Side-chain swaps in a minibinder for a PadR-family protein

The target is the transcription regulator PadR N-terminal domain-containing protein.

Target sequence: MLELAILGFLADGPLHGHELRRRVTQLSGYTRPVSDGSLYPAINRLTKAGLLERHTEPGAGAARYVLSLTEAGRTEMLKRLREPADHEITDFTRFFTILAFLSQLPDVTEQHAVLRRRLDFLEAPASFFYDGDRPLRAENVADPYRRGMLLTARAISRAERTWLREVLGEADPGAARPGDGPVTLDEHAS

Starting minibinder: NIFDFSFLSDEDYEELIILFSQLKKAQIRGDKKEAKRVRKEIEKKAKKLGLDYFLAAFIAGQGGL

Modelled complex:
Amino acid sequence: MLELAILGFLADGPLHGHELRRRVTQLSGYTRPVSDGSLYPAINRLTKAGLLERHTEPGAGAARYVLSLTEAGRTEMLKRLREPADHEITDFTRFFTILAFLSQLPDVTEQHAVLRRRLDFLEAPASFFYDGDRPLRAENVADPYRRGMLLTARAISRAERTWLREVLGEADPGAARPGDGPVTLDEHAS
Amino acid sequence: NIFDFSFLSDEDYEELIILFSQLKKAQIRGDKKEAKRVRKEIEKKAKKLGLDYFLAAFIAGQGGL
């Protein structure tokens, strides 16, 4: 995902290396922190692959470099946005990074195809929190902080599903009224 | 993941994410035999990492309860 963010920020034009670092770091405030030990190797890999160009500019007392996206880099960025791996759809952090750049796909149909993959994942039964063969209910989690983790995860999923349905032109079925409990996950057993 | 578990290697994190993605896909298909098989693989991987299933699920960034 770091490589996608680098490509995505450069899609709007060349950036000085410090500005690119600043933007990648700000995006990571919603995801994982980015270290210099990961950023510079990623820039070097993309440059060696012909996806970026590095140009040195004269500066007051020090050489500065500018990074720009090549035509091959733009093609690769669009490919990664169009065809994310399944785990890039299911992981919140990876999917959120895709969302940050998804509008760069020119075809809205392709943008919506990615969003539909995420929505389908979120609407499937929550398999990760079973007690035996039954979904784990938050009130049955004895640890109050783990119960809070479950409640927070459910609230995030509900908010995201509501937004995705709106973008995709789908009515929000059974929208919760004030005082109603959380929306139950759909049963998608084939 | 909105919760940071950066103490794991990137490889272990990616393997965990892939396993939970496989489990979700099996459940969407209604493939109960495959879902049980993948659940056991997750438990084995989590144990090797010093995690229980609950924490492994959160590291994988799984929502939708």

All structures and binding outcomes here are computational predictions, and none comes from an assay.

1. The trial puts methionine in place of Phe58, in the binder's third helix. The starting design cannot be placed reliably on the target, so the phenylalanine's contacts are unknown. The variant's predicted affinity, compared with that of the starting design, is higher. Met58 rests against the target's Phe129, Met149 and Leu150, and a flexible chain probably fits this hydrophobic patch more easily than a rigid ring. The variant becomes the working design.

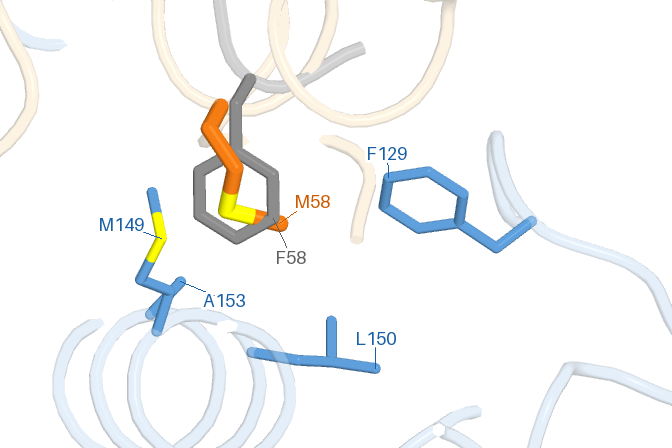
Methionine (orange) in place of Phe58 (gray), with target residues Phe129, Met149, Leu150 and Ala153 (blue). Only one of the repeated predictions is pictured each time, with dashes for its possible hydrogen bonds; the text follows the consensus of the predictions, so the two can differ.

2. In the binder's opening loop, aspartate goes in place of Phe5 and tyrosine in place of Leu8. Phe5 grazes the target's Arg32, to which the Leu8 backbone hydrogen-bonds. Carrying both swaps, the binder is expected to attach with about equal firmness. Asp5 finds no lasting partner, Tyr8 only brushes Arg32, and binder residues Phe3 and Tyr53 leave the target's Met149 and Phe129, respectively. The lost contacts may be worth little. Neither swap is kept.

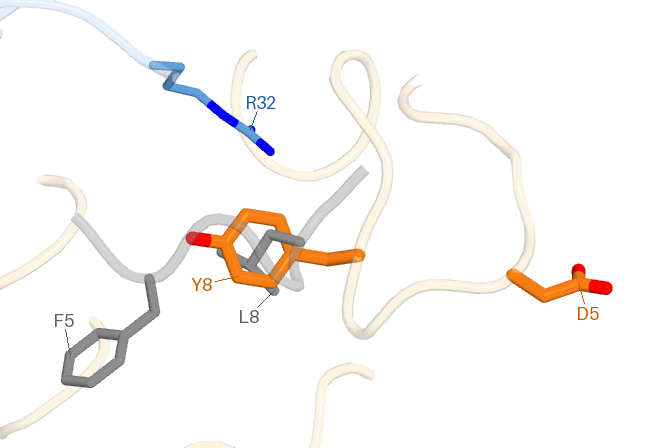
Aspartate in place of Phe5 and tyrosine in place of Leu8, with target Arg32.

3. The binder takes methionine in place of Ile2 in the opening loop, tyrosine in place of Glu14 in the first helix, and phenylalanine in place of Gly61 in the third. Ile2 lies against the target's Ile156, Glu14 hydrogen-bonds to its His87 and forms a salt bridge with its Arg94, and Gly61 skims its Phe128. This variant is predicted to bind far less tightly than the working design, and no reliable pose remains. Losing the salt bridge or crowding a ring into glycine's space could be responsible, but the effects cannot be separated. All three swaps are dropped.

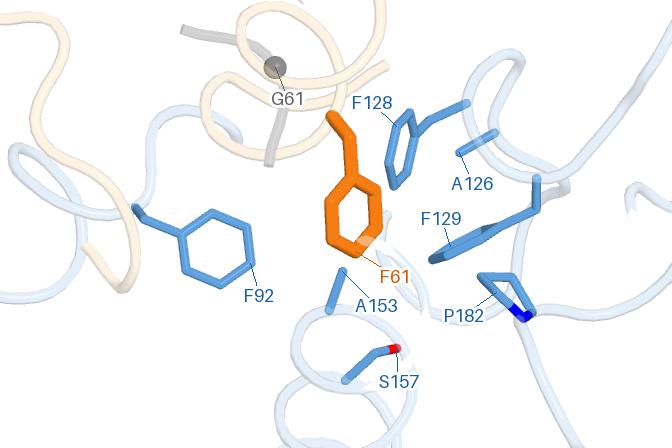
Phenylalanine in place of Gly61, with target residues including Phe128, Phe129 and Ala153.

4. Glutamate goes in place of Leu55 in the binder's third helix, and leucine in place of Gln62 in the closing loop. Leu55 leans on the target's Arg146, and Gln62 just reaches its Ala153. The computation predicts that the pair weakens binding. Glu55 forms a salt bridge with Arg146 and Leu62 settles on Ala153, but the binder's Gly64 loses its backbone hydrogen bond with target Phe128, while its Tyr53 and Leu65 leave target Phe129. These losses probably outweigh the local gains, and the working design stands.

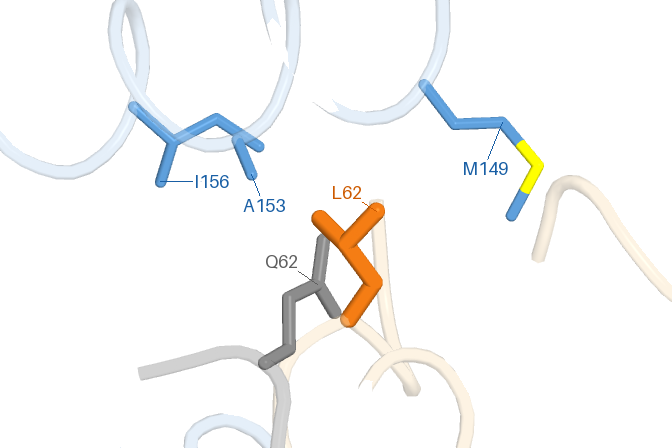
Leucine in place of Gln62, the old binder overlaid on the new pose, with target Met149, Ala153 and Ile156.

5. The swap is methionine in place of Lys24, in the binder's first helix. The lysine lies against the target's Phe121 and Phe128 and hydrogen-bonds to its Ala126 backbone. The variant's modelled affinity seems about the same as the working design's. Met24 touches all three residues without the hydrogen bond, and binder Tyr53 slips off target Phe129. Nonpolar contact may make up for the missing bond. The swap is not kept.

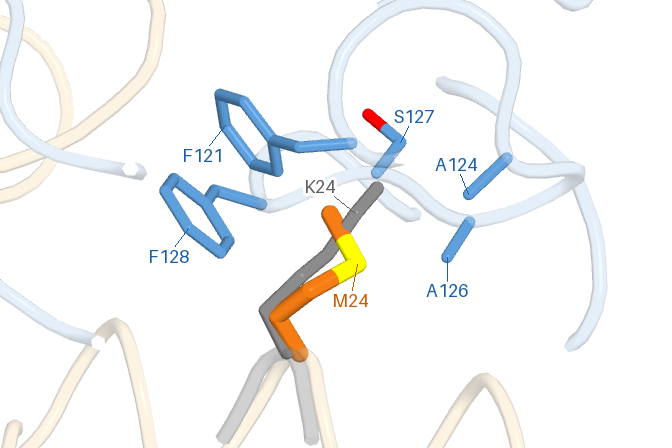
Methionine in place of Lys24, with target residues including Phe121, Ala126 and Phe128.

6. Tryptophan goes in place of Ser6, a residue of the binder's opening loop that brushes the target's Arg32. Carrying this swap, the binder is expected to attach less firmly. The ring finds no steady partner. Although contacts appear elsewhere, binder residues Phe20 and Leu23 leave target Phe128, and binder Ser21 leaves target Thr90. The added bulk may shift how the first helix sits, and the working design keeps Ser6.

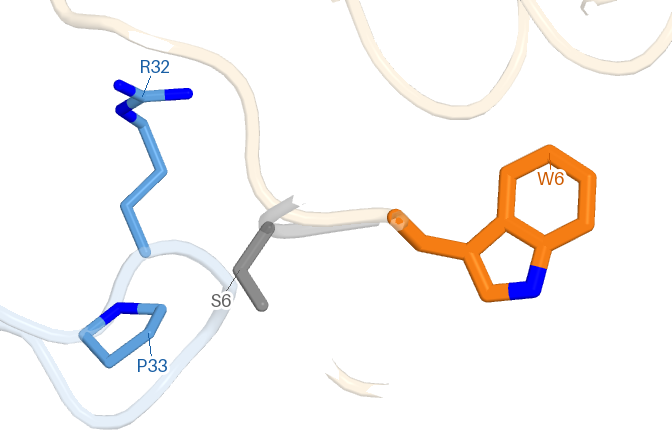
Tryptophan in place of Ser6, with target Arg32 and Pro33.

7. The binder takes alanine in place of Ser21 and tyrosine in place of Lys24 in the first helix, with asparagine in place of Gly64 in the closing loop. Ser21 touches the target's His87 and Thr90, Lys24 its Phe121, Ala126 and Phe128, and Gly64 its Phe128 backbone. This variant is predicted to bind more tightly than the working design. Ala21 meets target Asp86 and His87, Tyr24 spans target Thr90, Phe121, Ala124 and Phe128, and Asn64 touches Phe121. The binder's Lys36, Arg39 and Phe54 also gain contacts. An aromatic ring plausibly suits the two target phenylalanines, though no swap can be credited alone. All three are carried forward.

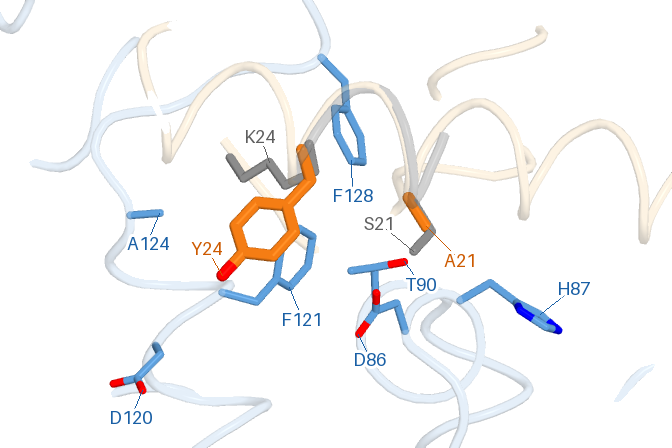
Tyrosine in place of Lys24 and alanine in place of Ser21, with target residues including His87, Phe121 and Phe128.

8. Tyrosine goes in place of Phe3, which extends from the binder's opening loop onto the target's Met149. Compared with the working design's, the variant's computed affinity is about the same. Tyr3 holds no steady contact, and binder residues Gln27 and Lys36 lose polar links to target Tyr130 and Asp133. The contacts do not explain why these losses cost so little. Phe3 stays.

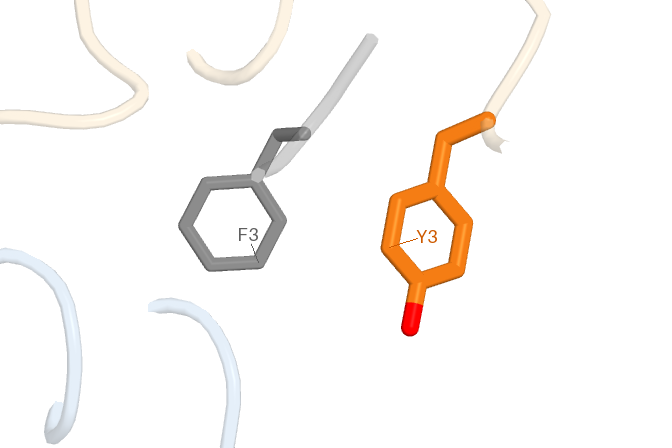
Tyrosine in place of Phe3, the old binder overlaid on the new pose, with no target residue near enough to draw.

9. At the binder's two ends, serine goes in place of Asn1 and alanine in place of Leu65. Asn1 grazes the target's Phe92 and Thr93, and the Leu65 backbone hydrogen-bonds to its Arg154. In the computation, the pair strengthens binding. The Ser1 backbone bonds to Thr93, while Ala65 keeps the Arg154 bond, adds one to target Ser127 and nestles against target Phe129 and Ala153. Binder Asn64 gains backbone bonds to target Ser127 and Phe128, though some polar links vanish elsewhere. A smaller terminal side chain may let the tail lie closer, but either swap could be responsible. Both are kept.

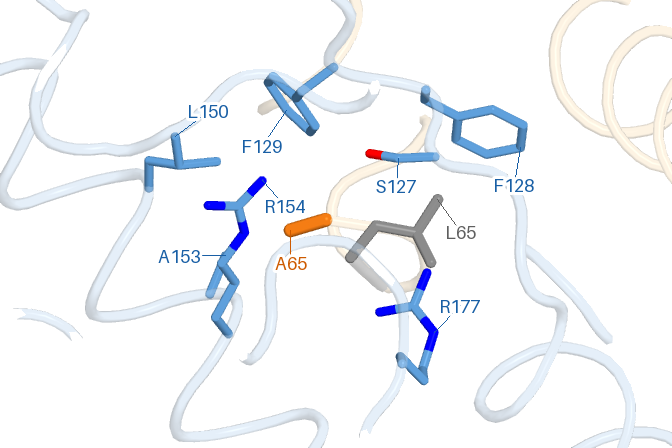
Alanine in place of Leu65, with target residues including Ser127, Phe129, Ala153 and Arg154.

10. The swap is proline in place of Gln62, which now rests on the target's Ala153 from the binder's closing loop. Carrying proline, the binder is expected to attach about as firmly as before. Pro62 only skims Ala153, and binder Asn64 loses its hydrogen bond to the target's Ala126 backbone. A stiffer loop might offset those losses. The working design is unchanged.

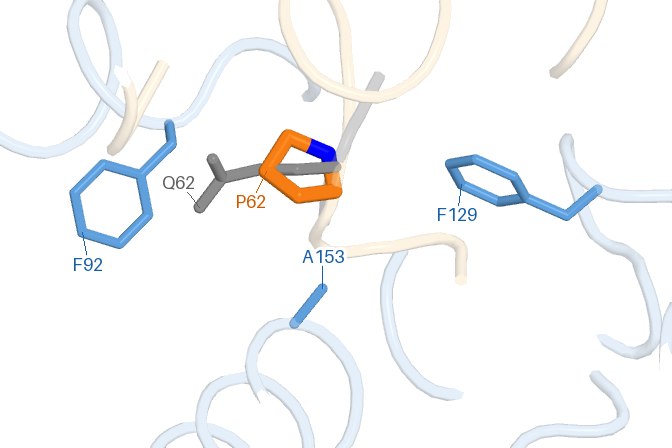
Proline in place of Gln62, with target Phe92, Phe129 and Ala153.

11. Valine goes in place of Ile28, which sits in the binder's first helix and just reaches the target's Ala124. This variant is predicted to bind about as tightly as the working design. Valine makes the same glancing contact, suggesting that isoleucine's extra carbon does little at this edge. Ile28 stays.

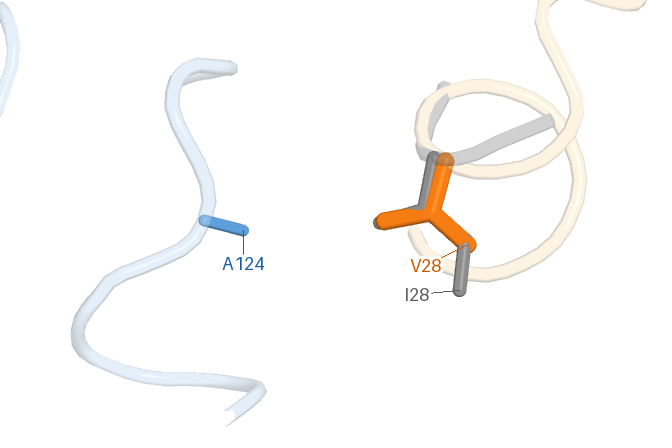
Valine in place of Ile28, with target Ala124.

12. Early in the binder's first helix, glutamate goes in place of Asp10, which lightly touches the target's Ser38. The computation predicts that the swap leaves binding essentially unchanged. Glu10 has no persistent partner, so lengthening the side chain while keeping its charge apparently offers nothing. The swap is set aside.

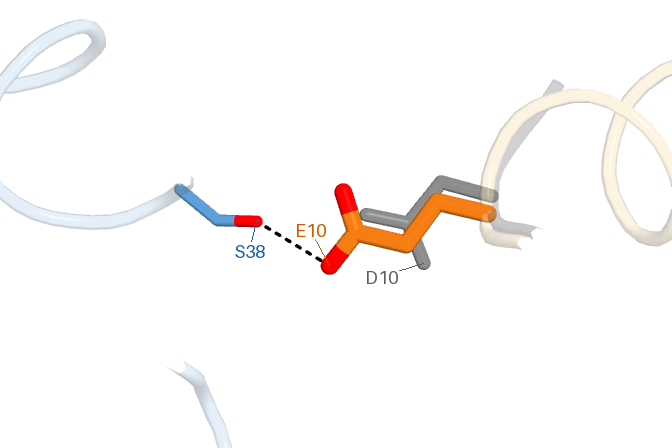
Glutamate in place of Asp10, with target Ser38.

13. Tyrosine in place of Phe3 is tried on the current working design, where this loop residue touches the target's Met149 and Thr152. The variant's predicted affinity appears about the same. Tyr3 keeps only the Met149 contact. Together with trial 8, this suggests that the ring's exact fit matters little. Phe3 is retained.

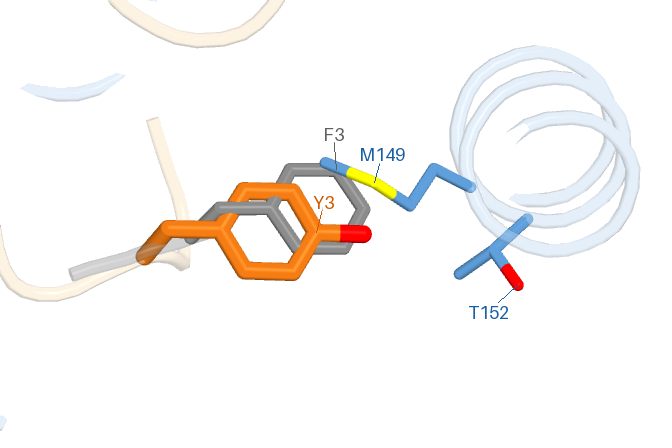
Tyrosine in place of Phe3, with target Met149 and Thr152.

14. Isoleucine goes in place of Leu8, a binder loop residue that by now has no stable contact with the target. With this swap, the binder is expected to attach with much the same firmness. The Ile8 backbone hydrogen-bonds to target Arg32, a link that seems to count for little, as in trial 2. Leu8 stays.

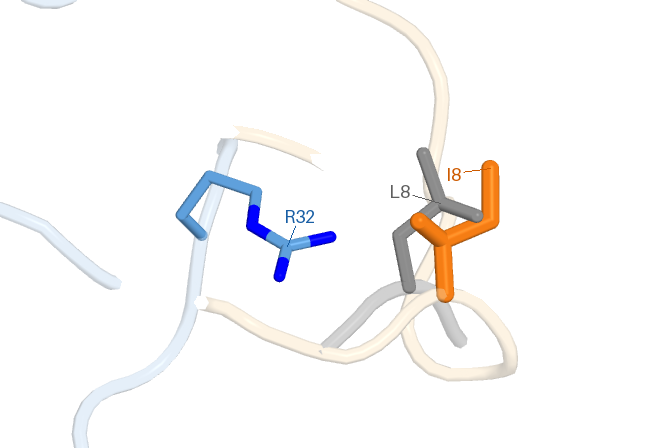
Isoleucine in place of Leu8, with target Arg32.

15. The swap is lysine in place of Gln27, in the binder's first helix. The glutamine lies on the target's Ala126 and hydrogen-bonds to its Ser127 backbone. This variant is predicted to bind more tightly than the working design. Lys27 keeps both contacts. Elsewhere, binder Arg39 gains a hydrogen bond to target Tyr130 and binder Ala65 settles against target Arg154, while binder Asn64 loses its bond to Ser127. A charged amine may suit the backbone carbonyl better, or the benefit may be indirect. The swap is carried forward.

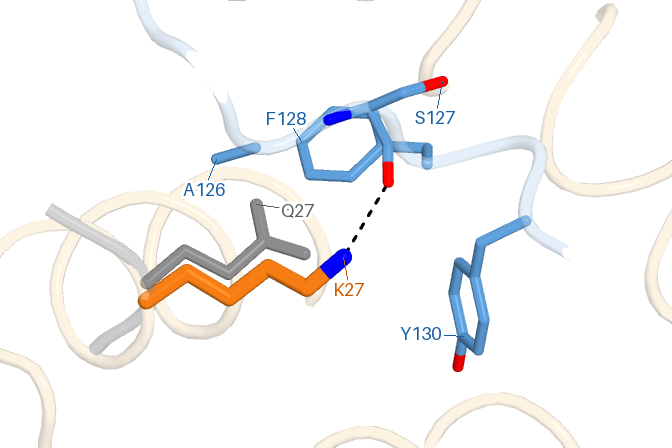
Lysine in place of Gln27, with target Ala126, Ser127, Phe128 and Tyr130.

16. In the binder's third helix, methionine goes in place of Tyr53, which hydrogen-bonds to the target's Phe128 backbone. The computation predicts that the swap weakens binding. Met53 touches Phe128 but has no hydroxyl to make the bond. Despite some gains elsewhere, the binder's Leu23 and Tyr24 both leave Phe128, so the tyrosine may help organize this cluster. Tyr53 stays.

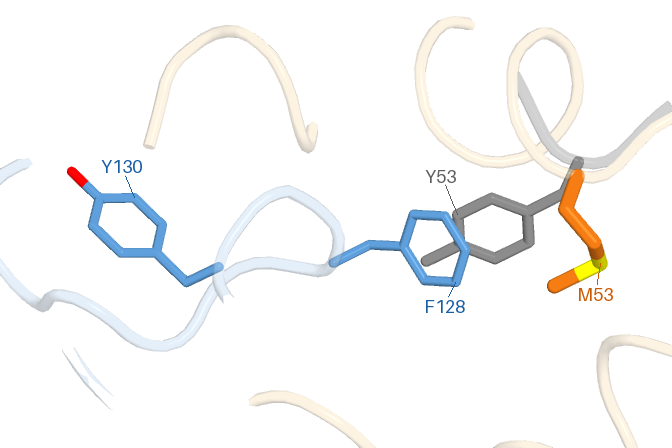
Methionine in place of Tyr53, with target Phe128 and Tyr130.

The best design overall comes from trial 15 and carries the new residues Ser1, Ala21, Tyr24, Lys27, Met58, Asn64 and Ala65. Its interface is modelled with confidence, and its predicted binding is far better than that of the starting design.

Final sequence: SIFDFSFLSDEDYEELIILFAQLYKAKIRGDKKEAKRVRKEIEKKAKKLGLDYFLAAMIAGQGNA

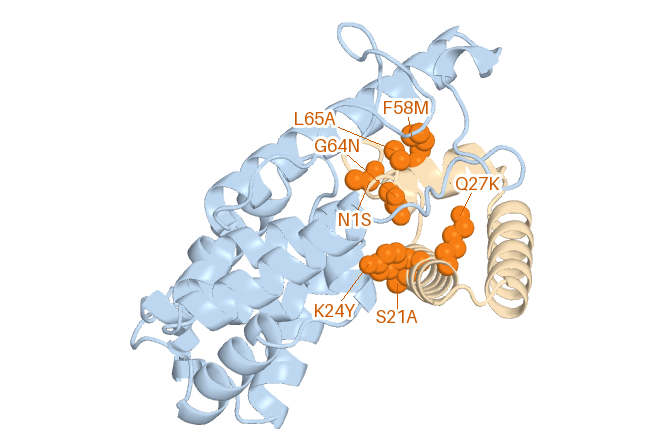
The whole final complex, with the target pale blue, the binder pale orange and side chains that differ from the start as orange spheres.

The predictions favor a binder that surrounds the target's loop from Ala126 to Tyr130 and covers the nonpolar patch beside it. On the binder, the clearest single-swap evidence supports flexible, hydrophobic methionine at 58, and lysine at 27 and tyrosine at 53 as hydrogen-bond donors to that loop's backbone. Small residues at 1, 21 and 65, an aromatic ring at 24 and asparagine at 64 are favored only as parts of combined swaps. In the final model, the binder's acidic Asp10, Glu14 and Asp52 also pair with the target's Arg32, Arg94 and Arg146, respectively.

The predictions disfavor phenylalanine at binder position 58, tryptophan at 6 and methionine at 53, along with the combined swaps at 2, 14 and 61 and at 55 and 62. Conservative swaps at 3, 8, 10 and 28 make little difference. Above all, the predictions argue against gaining a contact elsewhere at the price of a looser hold around the target's Phe128.